Editing a minibinder against a bacterial dehydratase subunit

The surface this binder covers is mostly helical, with greasy side chains lying among charged ones and a histidine-bearing loop at one edge. It belongs to the small subunit of a bacterial 3-isopropylmalate/(R)-2-methylmalate dehydratase. All structures and binding effects described here are computed predictions, not measurements.

Target sequence: MKLQGKSWKFGNGLGATDLVSSDYDKLGMTHDWDGCAQHLLEKVDPGFLGKMRRGDILIAGTRLGAGHAHYYMTAIMGCKHAGISGILCESVNTLFQRAAIDAGYPVWPLPGISDFVRDGDELEIDLATGMATNKTTGEIKQFTPIPELIRDILNAGNSLNWALTLAV

Starting binder, 71 residues: DDDLELQLEFLLDELKKGAKKFKSKEQKKKFYDTAKKLIKFWFKYGEGVTNKDDQKIKDKILKKLEKYIFQ

The two are predicted to dock like this:
């Protein structure tokens, strides 16, 4: 499971509603994921969609996904459908993380990631091995590999697909 | 407000839809066993999912899963 793209850095406490506002939960509940994606980071970093490229990676600090969200899929699928390949962070709200993994979207804490990349650095990371290369600086760092269950769910596309595959 | 039960109900709705793909008892049993792993996963790695009310939520959700798969 490899992520490769430009790293966009954000601070601590980036909530699900900061990624895509809960104002758009009607879009999320009707599965208009492309509609959710059009509002990615619109209040926190206006114009982000105009400067990101498909495959780019968000780097967050502590407490990613914390806050007052009842329906995480608006934010998760908004990020996914905008073309953000995943979100790496110092720590993450467990319910937000679990919802993302169920959707087949890599949201994972890698303590030390914020010190490993600067905003705008080109990052390559294999989540299965934990090996990361900052392609801008040339530095290499070993992070803890993601667990096999998580890797299998992500590779299956979502948790339902994973469960269906094993039942056959 | 980040109600564990609410998030598990979303997952359960998807599992209910998936269960409709299987007609044989053997396939339903395999799907049930795998789906239990997904539900239990929410409690294994859960920060703040550590109290006795969480066990009641888990049991309630697992009962619903069994009903949806085998009805």
């Amino acid at each position: 499971m490899k992520l490769q793209g430009k790293s966009w850095k954000f601070g601590n406490g980036l909530g699900a509603t900061d990624l895509v506002s809960s104002d758009y939960d009607k879009l999320g509940m009707t599965h208009d994921w492309d509609g959710c994606a059009q509002h990615l980071l619109e209040k926190v970093d206006p114009g982000f969609l105009g400067k990101m490229r498909r495959g780019d990676i968000l780097i967050a600090g502590t407490r990613l996904g914390a806050g007052h969200a009842h329906y995480y899929m608006t934010a998760i699928m908004g990020c996914k459908h905008a073309g953000i390949s995943g979100i790496l962070c110092e720590s993450v709200n467990t319910l937000f993380q679990r919802a993302a993994i169920d959707a087949g979207y890599p949201v994972w804490p890698l303590p030390g990631i914020s010190d490993f990349v600067r905003d705008g650095d080109e990052l390559e990371i294999d989540l299965a091995t934990g090996m990361a290369t900052n392609k801008t600086t040339g530095e290499i760092k070993q992070f803890t590999p993601i667990p096999e269950l998580i890797r299998d769910i992500l590779n299956a596309g979502n948790s339902l697909n994973w469960a269906l595959t094993l039942a056959v | 407000d980040d109600d564990l039960e609410l998030q598990l109900e979303f997952l359960l709705d998807e599992l209910k839809k998936g269960a409709k793909k299987f007609k044989s008892k053997e396939q339903k049993k395999k799907f049930y066993d795998t789906a239990k792993k997904l539900i239990k996963f929410w409690f294994k790695y859960g920060e703040g999912v550590t109290n006795k009310d969480d066990q009641k939520i888990k049991d309630k959700i697992l009962k619903k899963l069994e009903k949806y798969i085998f009805q």

Each mutant is made from, and compared with, the template: the best design so far, initially the starting binder. Edits are always in the binder, and the residues they contact are the target's.

Problem. Assume L4R, L15Q and F41L are introduced. In helix 1, L4 touches target L95 and L15 grazes L160; in helix 2, F41 lies against target R98, I101, L149 and I150. Is binding predicted to drop?

Solution. Yes, it is, so the template stays. The mutant has no reliable placement on the target. Making two leucines polar while shrinking an aromatic ring plausibly removes too much greasy surface.

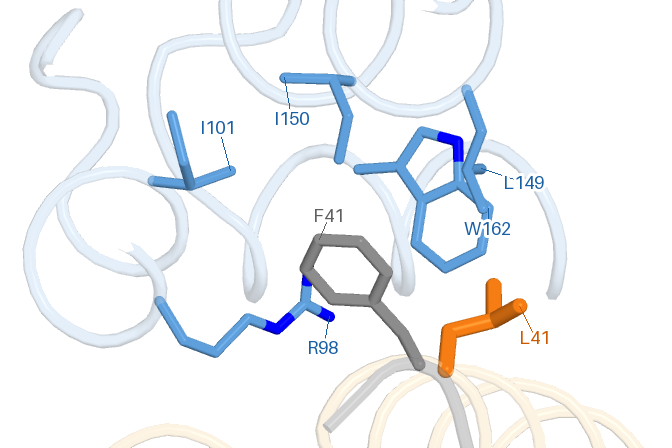
F41L near target R98, I101, L149 and I150, with the old side chain gray, the new one orange and target residues blue. The close-ups each come from a single predicted structure, whose polar contacts are dashed; the description keeps to bonds found in a majority of the models.

Problem. K30 in helix 2 touches target A167, and E47, in the following loop, touches target T94. Do K30E and E47R weaken predicted binding?

Solution. Yes, they do, and both are dropped. Each reverses a charge, but without a trustworthy model of the complex, neither can be singled out.

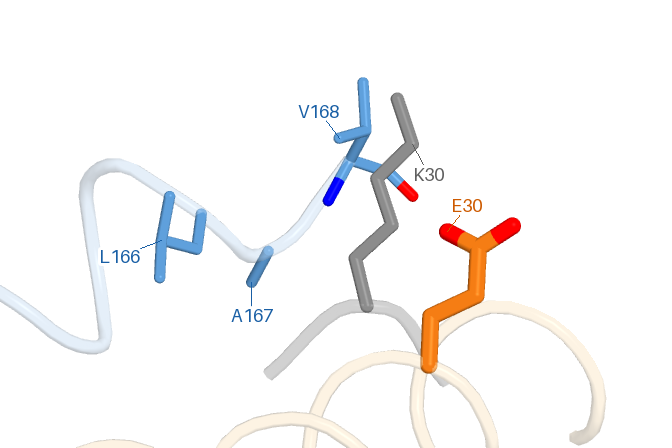
K30E beside target L166, A167 and V168.

Problem. F31 in helix 2 spans target L160, A163, L164 and A167, while E47 meets T94. Does predicted binding get worse or better with F31L and E47L?

Solution. Worse, most likely, so the template holds. The bound position becomes uncertain. Leucine may be too small to cover the ring's hydrophobic patch, though losing E47 could also matter.

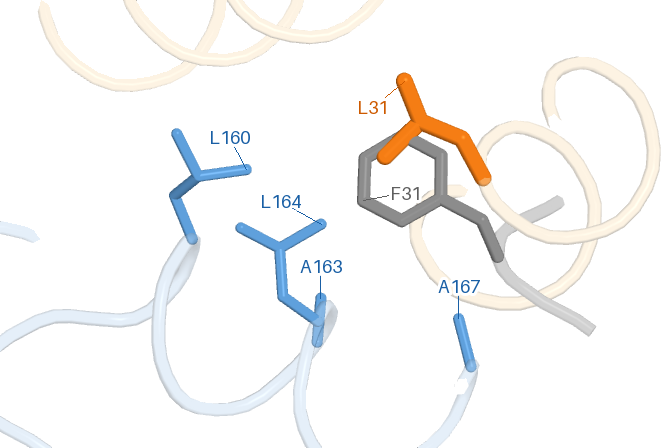
F31L facing target L160, A163, L164 and A167.

Problem. L15 grazes target L160, and K21, ending helix 1, rests on target L164. Is L15M with K21R a predicted upgrade over the template?

Solution. No, it's a downgrade and is discarded. Both edits are chemically mild, yet no dependable complex emerges, leaving no contacts to explain why.

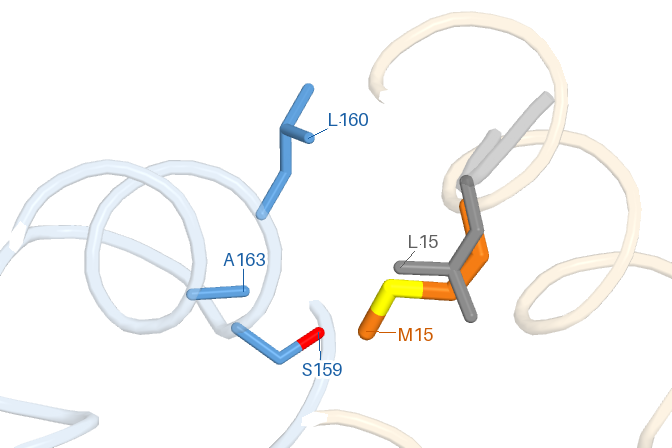
L15M near target S159, L160 and A163.

Problem. T34 in helix 2 sits against target W162, A163 and L166; K60 in helix 3 has no lasting target contact. How would T34A and K60R change the predicted interaction?

Solution. They would strengthen it greatly, and this mutant becomes the template. A34 keeps the same partners, and R60 stays off the interface. Alanine favors helices and brings no hydroxyl into this nonpolar spot, so it is the likelier cause, though it is not tested alone.

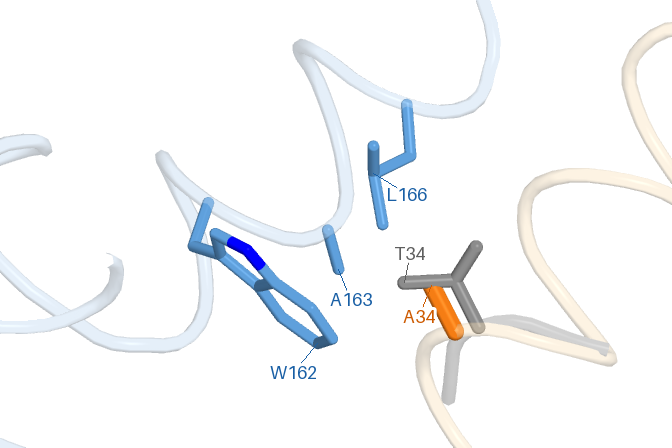
T34A against target W162, A163 and L166.

Problem. Assume L6K, F22L and Q27S are introduced. L6 in helix 1 touches target H70, loop residue F22 covers L164 and A167, and Q27 in helix 2 brushes A167 and V168. Is binding predicted to drop?

Solution. No, it is predicted to stay about level, and the template is unchanged. K6 leaves H70, L22 keeps both partners, and S27 brushes only A167. Leucine seems greasy enough for position 22, and new contacts from binder W42 to target I101 and I150 may offset losses elsewhere.

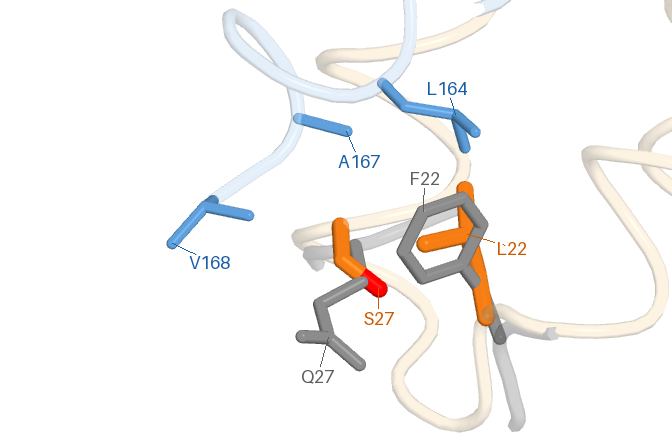
F22L and Q27S near target L164, A167 and V168.

Problem. In helix 1, L6 touches target H70 and F10 touches target Y71. Do L6W and F10L weaken predicted binding?

Solution. No, they strengthen it, and both enter the template. The partners stay the same. Tryptophan may offer the histidine a broader face while leucine suffices beside the tyrosine, but the credit cannot be divided.

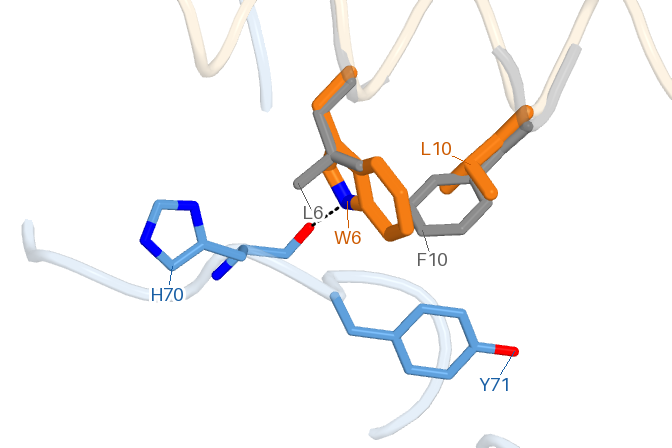
L6W and F10L beside target H70 and Y71.

Problem. F22 covers target L164 and A167. F41 touches target R98, I101 and I150, and its backbone hydrogen-bonds to R98. Does predicted binding get worse or better with F22Y and F41Y?

Solution. Worse, most likely, so neither is kept. Y22 adds a hydrogen bond to the backbone of target L164, and Y41 trades I101 for L149. Placing hydroxyls in greasy surroundings may cost more than that bond repays.

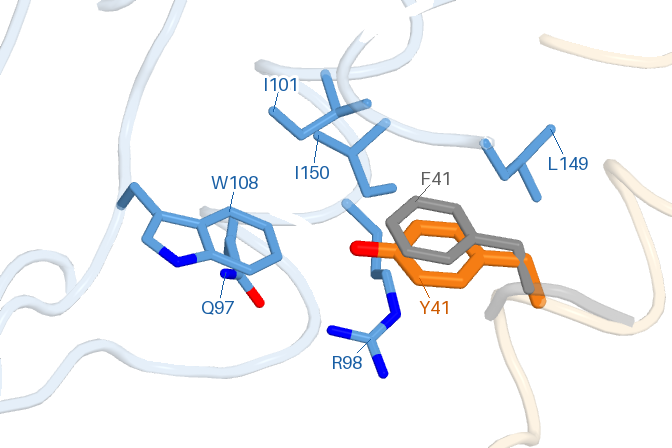
F41Y among target R98, I101, L149 and I150.

Problem. K30 touches target A167, and Y45, in the loop after helix 2, skims target R98 and P147. Is K30R with Y45I a predicted upgrade?

Solution. No, it's a large downgrade, and the template stays. R30 gains a hydrogen bond to the backbone of A167, while I45 only skims target T94 and Q97. Binder L10, K37 and L38 lose contacts. Replacing the ring with a branched side chain may unsettle the fit.

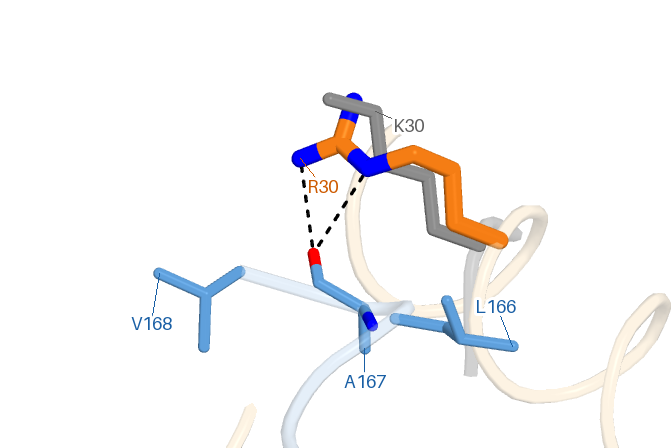
K30R beside target L166, A167 and V168.

Problem. E14 in helix 1 grazes target L160, and Y45 skims R98 and P147. How would E14G and Y45L change the predicted interaction?

Solution. They would weaken it sharply and are set aside. G14 still grazes L160, and L45 only brushes target T94, R98 and W108. Binder Q7 moves from target H70 and Y72 to L95. Glycine tends to destabilize helices, which may be the trouble.

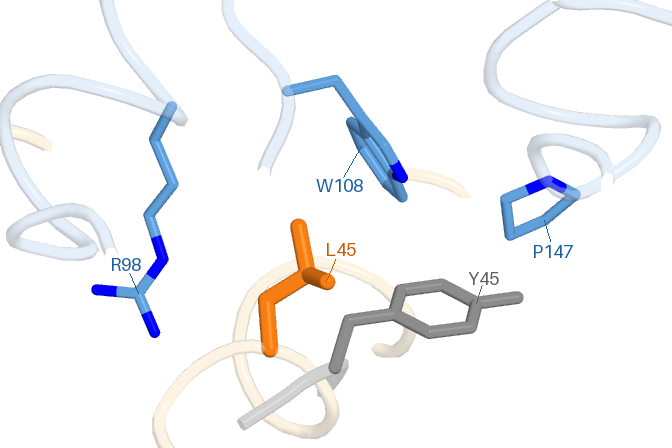
Y45L near target R98, W108 and P147.

Problem. Assume K21H and F31M are introduced. K21 rests on target L164, and F31 spans L160, A163, L164 and A167. Is binding predicted to drop?

Solution. Yes, steeply, so the template holds. H21 loses its contact, M31 retains only A163, and binder W6 leaves target H70. As with leucine earlier, position 31 seems to miss its broad ring, although K21H may share the blame.

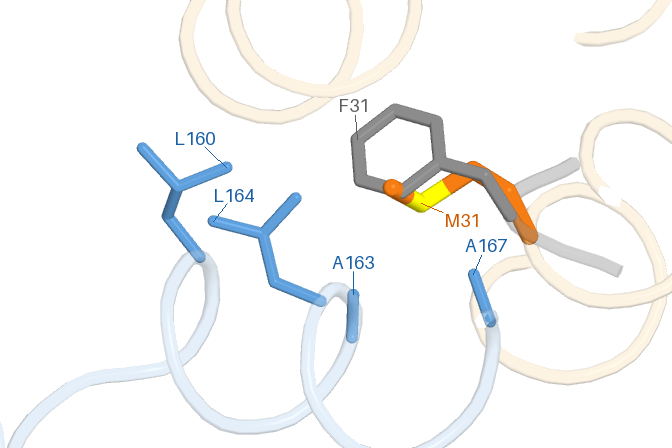
F31M facing target L160, A163, L164 and A167.

Problem. The backbone of binder K44, ending helix 2, hydrogen-bonds to target R98, and Y45 skims R98 and P147. Do K44R and Y45F weaken predicted binding?

Solution. Yes, they do, and the pair is dropped. F45 settles against target Q97, W108 and I150, but R44 makes no lasting contact and binder F41 loses R98 and I101. The helix end may shift, outweighing the new packing.

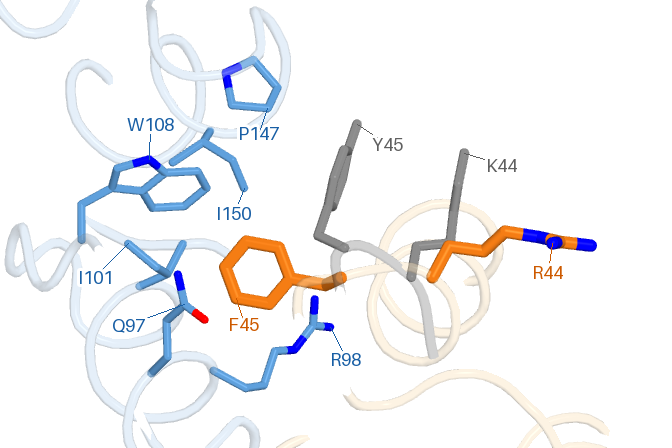
K44R and Y45F near target Q97, R98, W108 and I150.

Problem. W42 in helix 2 touches target L95, R98, A99 and D102, hydrogen-bonding to D102; Y45 skims R98 and P147. Does predicted binding get worse or better with W42M and Y45L?

Solution. Most likely neither, and the template stays. M42 loses the D102 bond but touches R98 and I101, with a backbone hydrogen bond to R98. L45 meets target Q97. These contacts may compensate. The result also points toward E14G in the earlier loss involving Y45L.

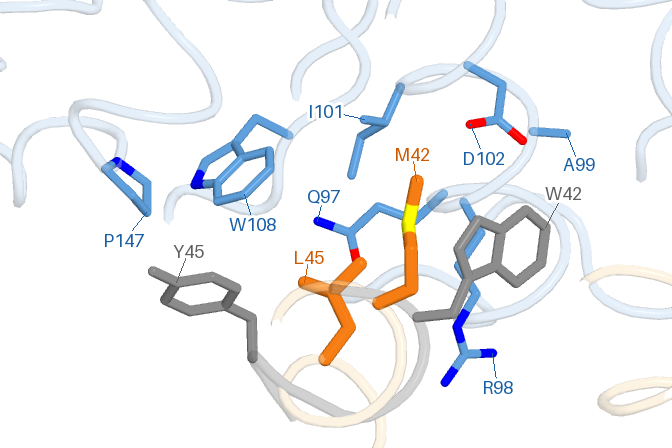
W42M and Y45L near target Q97, R98, I101 and D102.

Problem. L15 grazes target L160, and Y45 skims R98 and P147. Is L15F with Y45F a predicted upgrade?

Solution. Yes, it's an upgrade and the new template. F15 presses on L160, and F45 lies against target T94, Q97, R98 and W108. Binder Q7 moves its hydrogen bond from the backbone of target H70 to that of L95. Both rings seem to firm up loose contacts, though Y45F's loss alongside K44R suggests that its value depends on context.

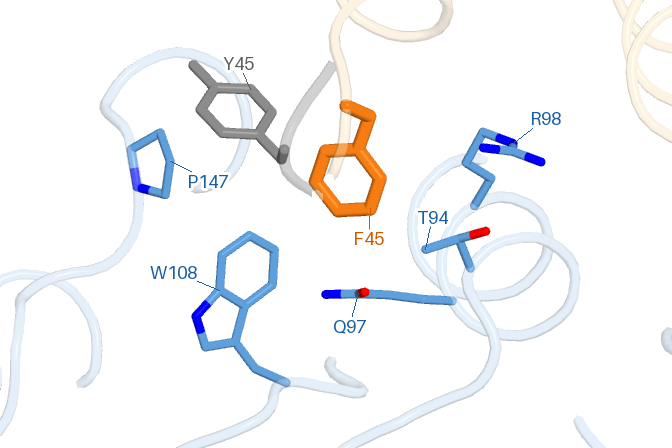
Y45F among target T94, Q97, R98 and W108.

Problem. Q27 brushes target A167 and V168, and K30 touches A167. How would Q27D and K30R change the predicted interaction?

Solution. They would weaken it, so neither carries forward. D27 brushes only A167, R30 again bonds to that residue's backbone, and binder L38 loses target I153. Aspartate may suit this nonpolar edge poorly, but the contacts give no clear answer.

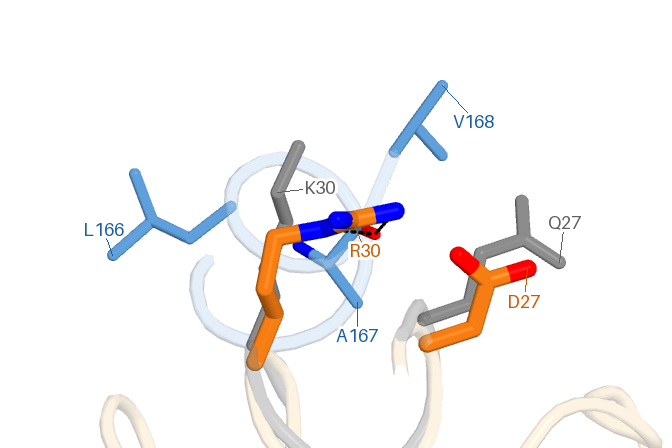
Q27D and K30R beside target L166, A167 and V168.

Problem. Assume E14D and F41L are introduced. E14 grazes target L160, and F41 now rests on L149 and I150. Is binding predicted to drop?

Solution. Yes, by a wide margin, and the template stands. Both positions keep their partners, but binder Q7 loses its bond to target L95. Aspartate, like glycine, favors helices less than glutamate does, and leucine fills less space than phenylalanine. Either could be responsible.

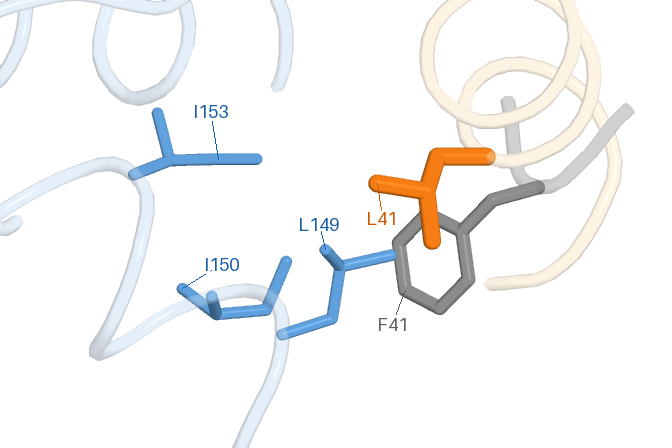
F41L near target L149, I150 and I153.

Problem. Q27 brushes target A167 and V168, and A34 sits against W162, A163 and L166. Do Q27Y and A34V weaken predicted binding?

Solution. Yes, they do, and both are discarded. Y27 only brushes A167, V34 keeps its partners, and binder Q7 loses a hydrogen bond to target R98. Valine branches near the backbone, as the original threonine does, so it may crowd this spot.

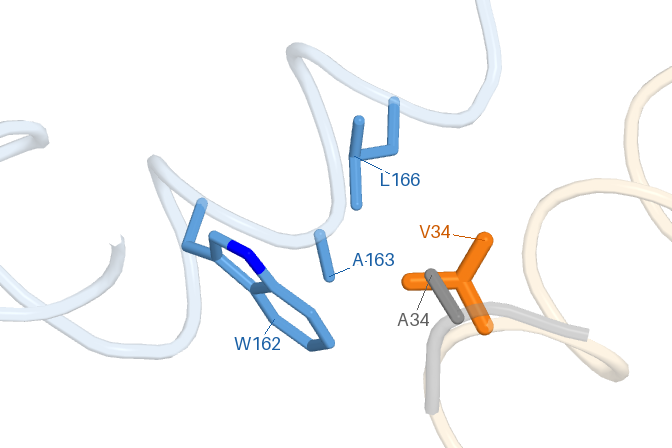
A34V against target W162, A163 and L166.

Problem. L12 in helix 1 has no lasting target contact, while F45 lies against target T94, Q97, R98 and W108. Does predicted binding get worse or better with L12V and F45Y?

Solution. Most likely neither, so the template remains. V12 stays off the interface. Y45 keeps Q97 and W108 and hydrogen-bonds to Q97. Either ring seems acceptable here, hinting that L15F drives much of the earlier gain.

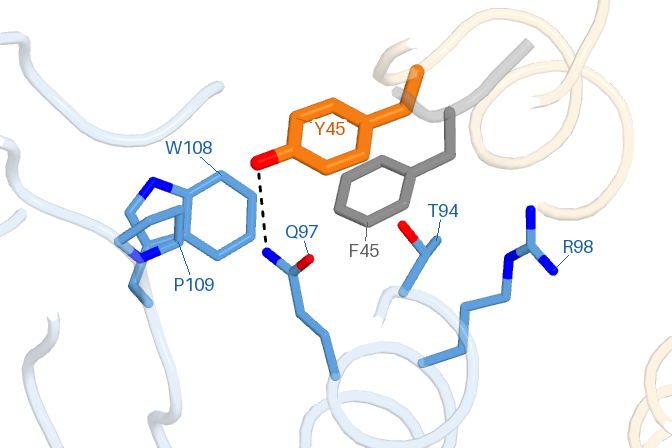
F45Y near target T94, Q97, R98 and W108.

Problem. L8 in helix 1 and loop residue N51 have no lasting target contacts, and K30 touches target A167. Are L8M, K30R and N51S together a predicted upgrade?

Solution. Yes, they are, and all join the template. M8 grazes target R98, S51 stays off the interface, and R30 hydrogen-bonds to the backbone of A167. That bond may help, but it also appears in two losing mutants, so it cannot explain the gain alone.

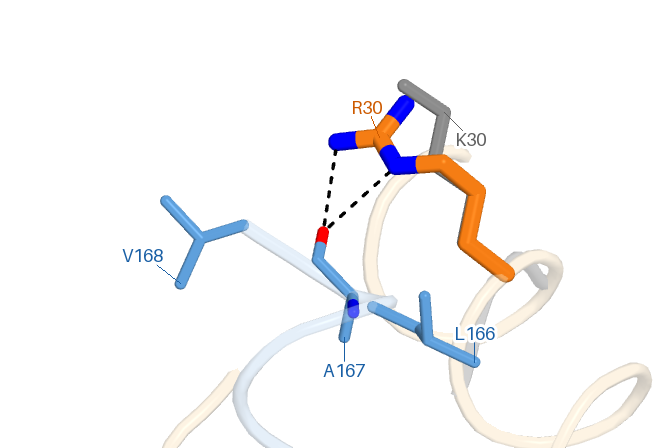
K30R next to target L166, A167 and V168.

This mutant is the best design overall, predicted to bind far better than the start, with a confidently modelled interface. It carries L6W, L8M, F10L, L15F, K30R, T34A, Y45F, N51S and K60R.

Final binder: DDDLEWQMELLLDEFKKGAKKFKSKEQKKRFYDAAKKLIKFWFKFGEGVTSKDDQKIKDRILKKLEKYIFQ

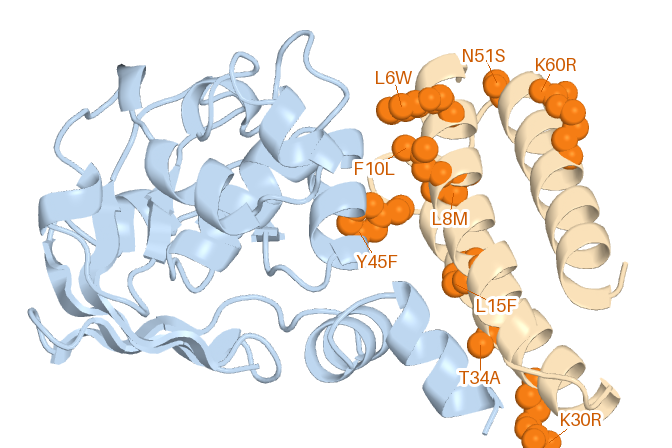
The whole final complex, with the target pale blue, the binder pale orange and side chains that differ from the start as orange spheres.

What does this target want? With edits always made in groups, the lessons are inferences. The predictions favor hydrophobic cover for the target helix running from L160 to A167: phenylalanine at binder positions 15 and 31, phenylalanine or leucine at 22, and a small alanine at 34 against target W162, A163 and L166. Binder K21 and R30 use their long side chains along the edge, and L38 bridges target I153 and W162.

Farther along, they favor phenylalanine at binder 41 against target L149 and I150, and an aromatic ring at 45 against Q97 and W108. Binder W42 supplies both packing and a hydrogen bond to target D102, although methionine is tolerated alongside Y45L. In helix 1, W6 covers target H70 and Q7 hydrogen-bonds to R98 and the L95 backbone.

The predictions disfavor mutants that replace F31 or F41, put a branched residue at 34, or swap E14 for a poorer helix former. They also caution against choosing an edit just because it adds a hydrogen bond, since several mutants gain one and still lose predicted binding.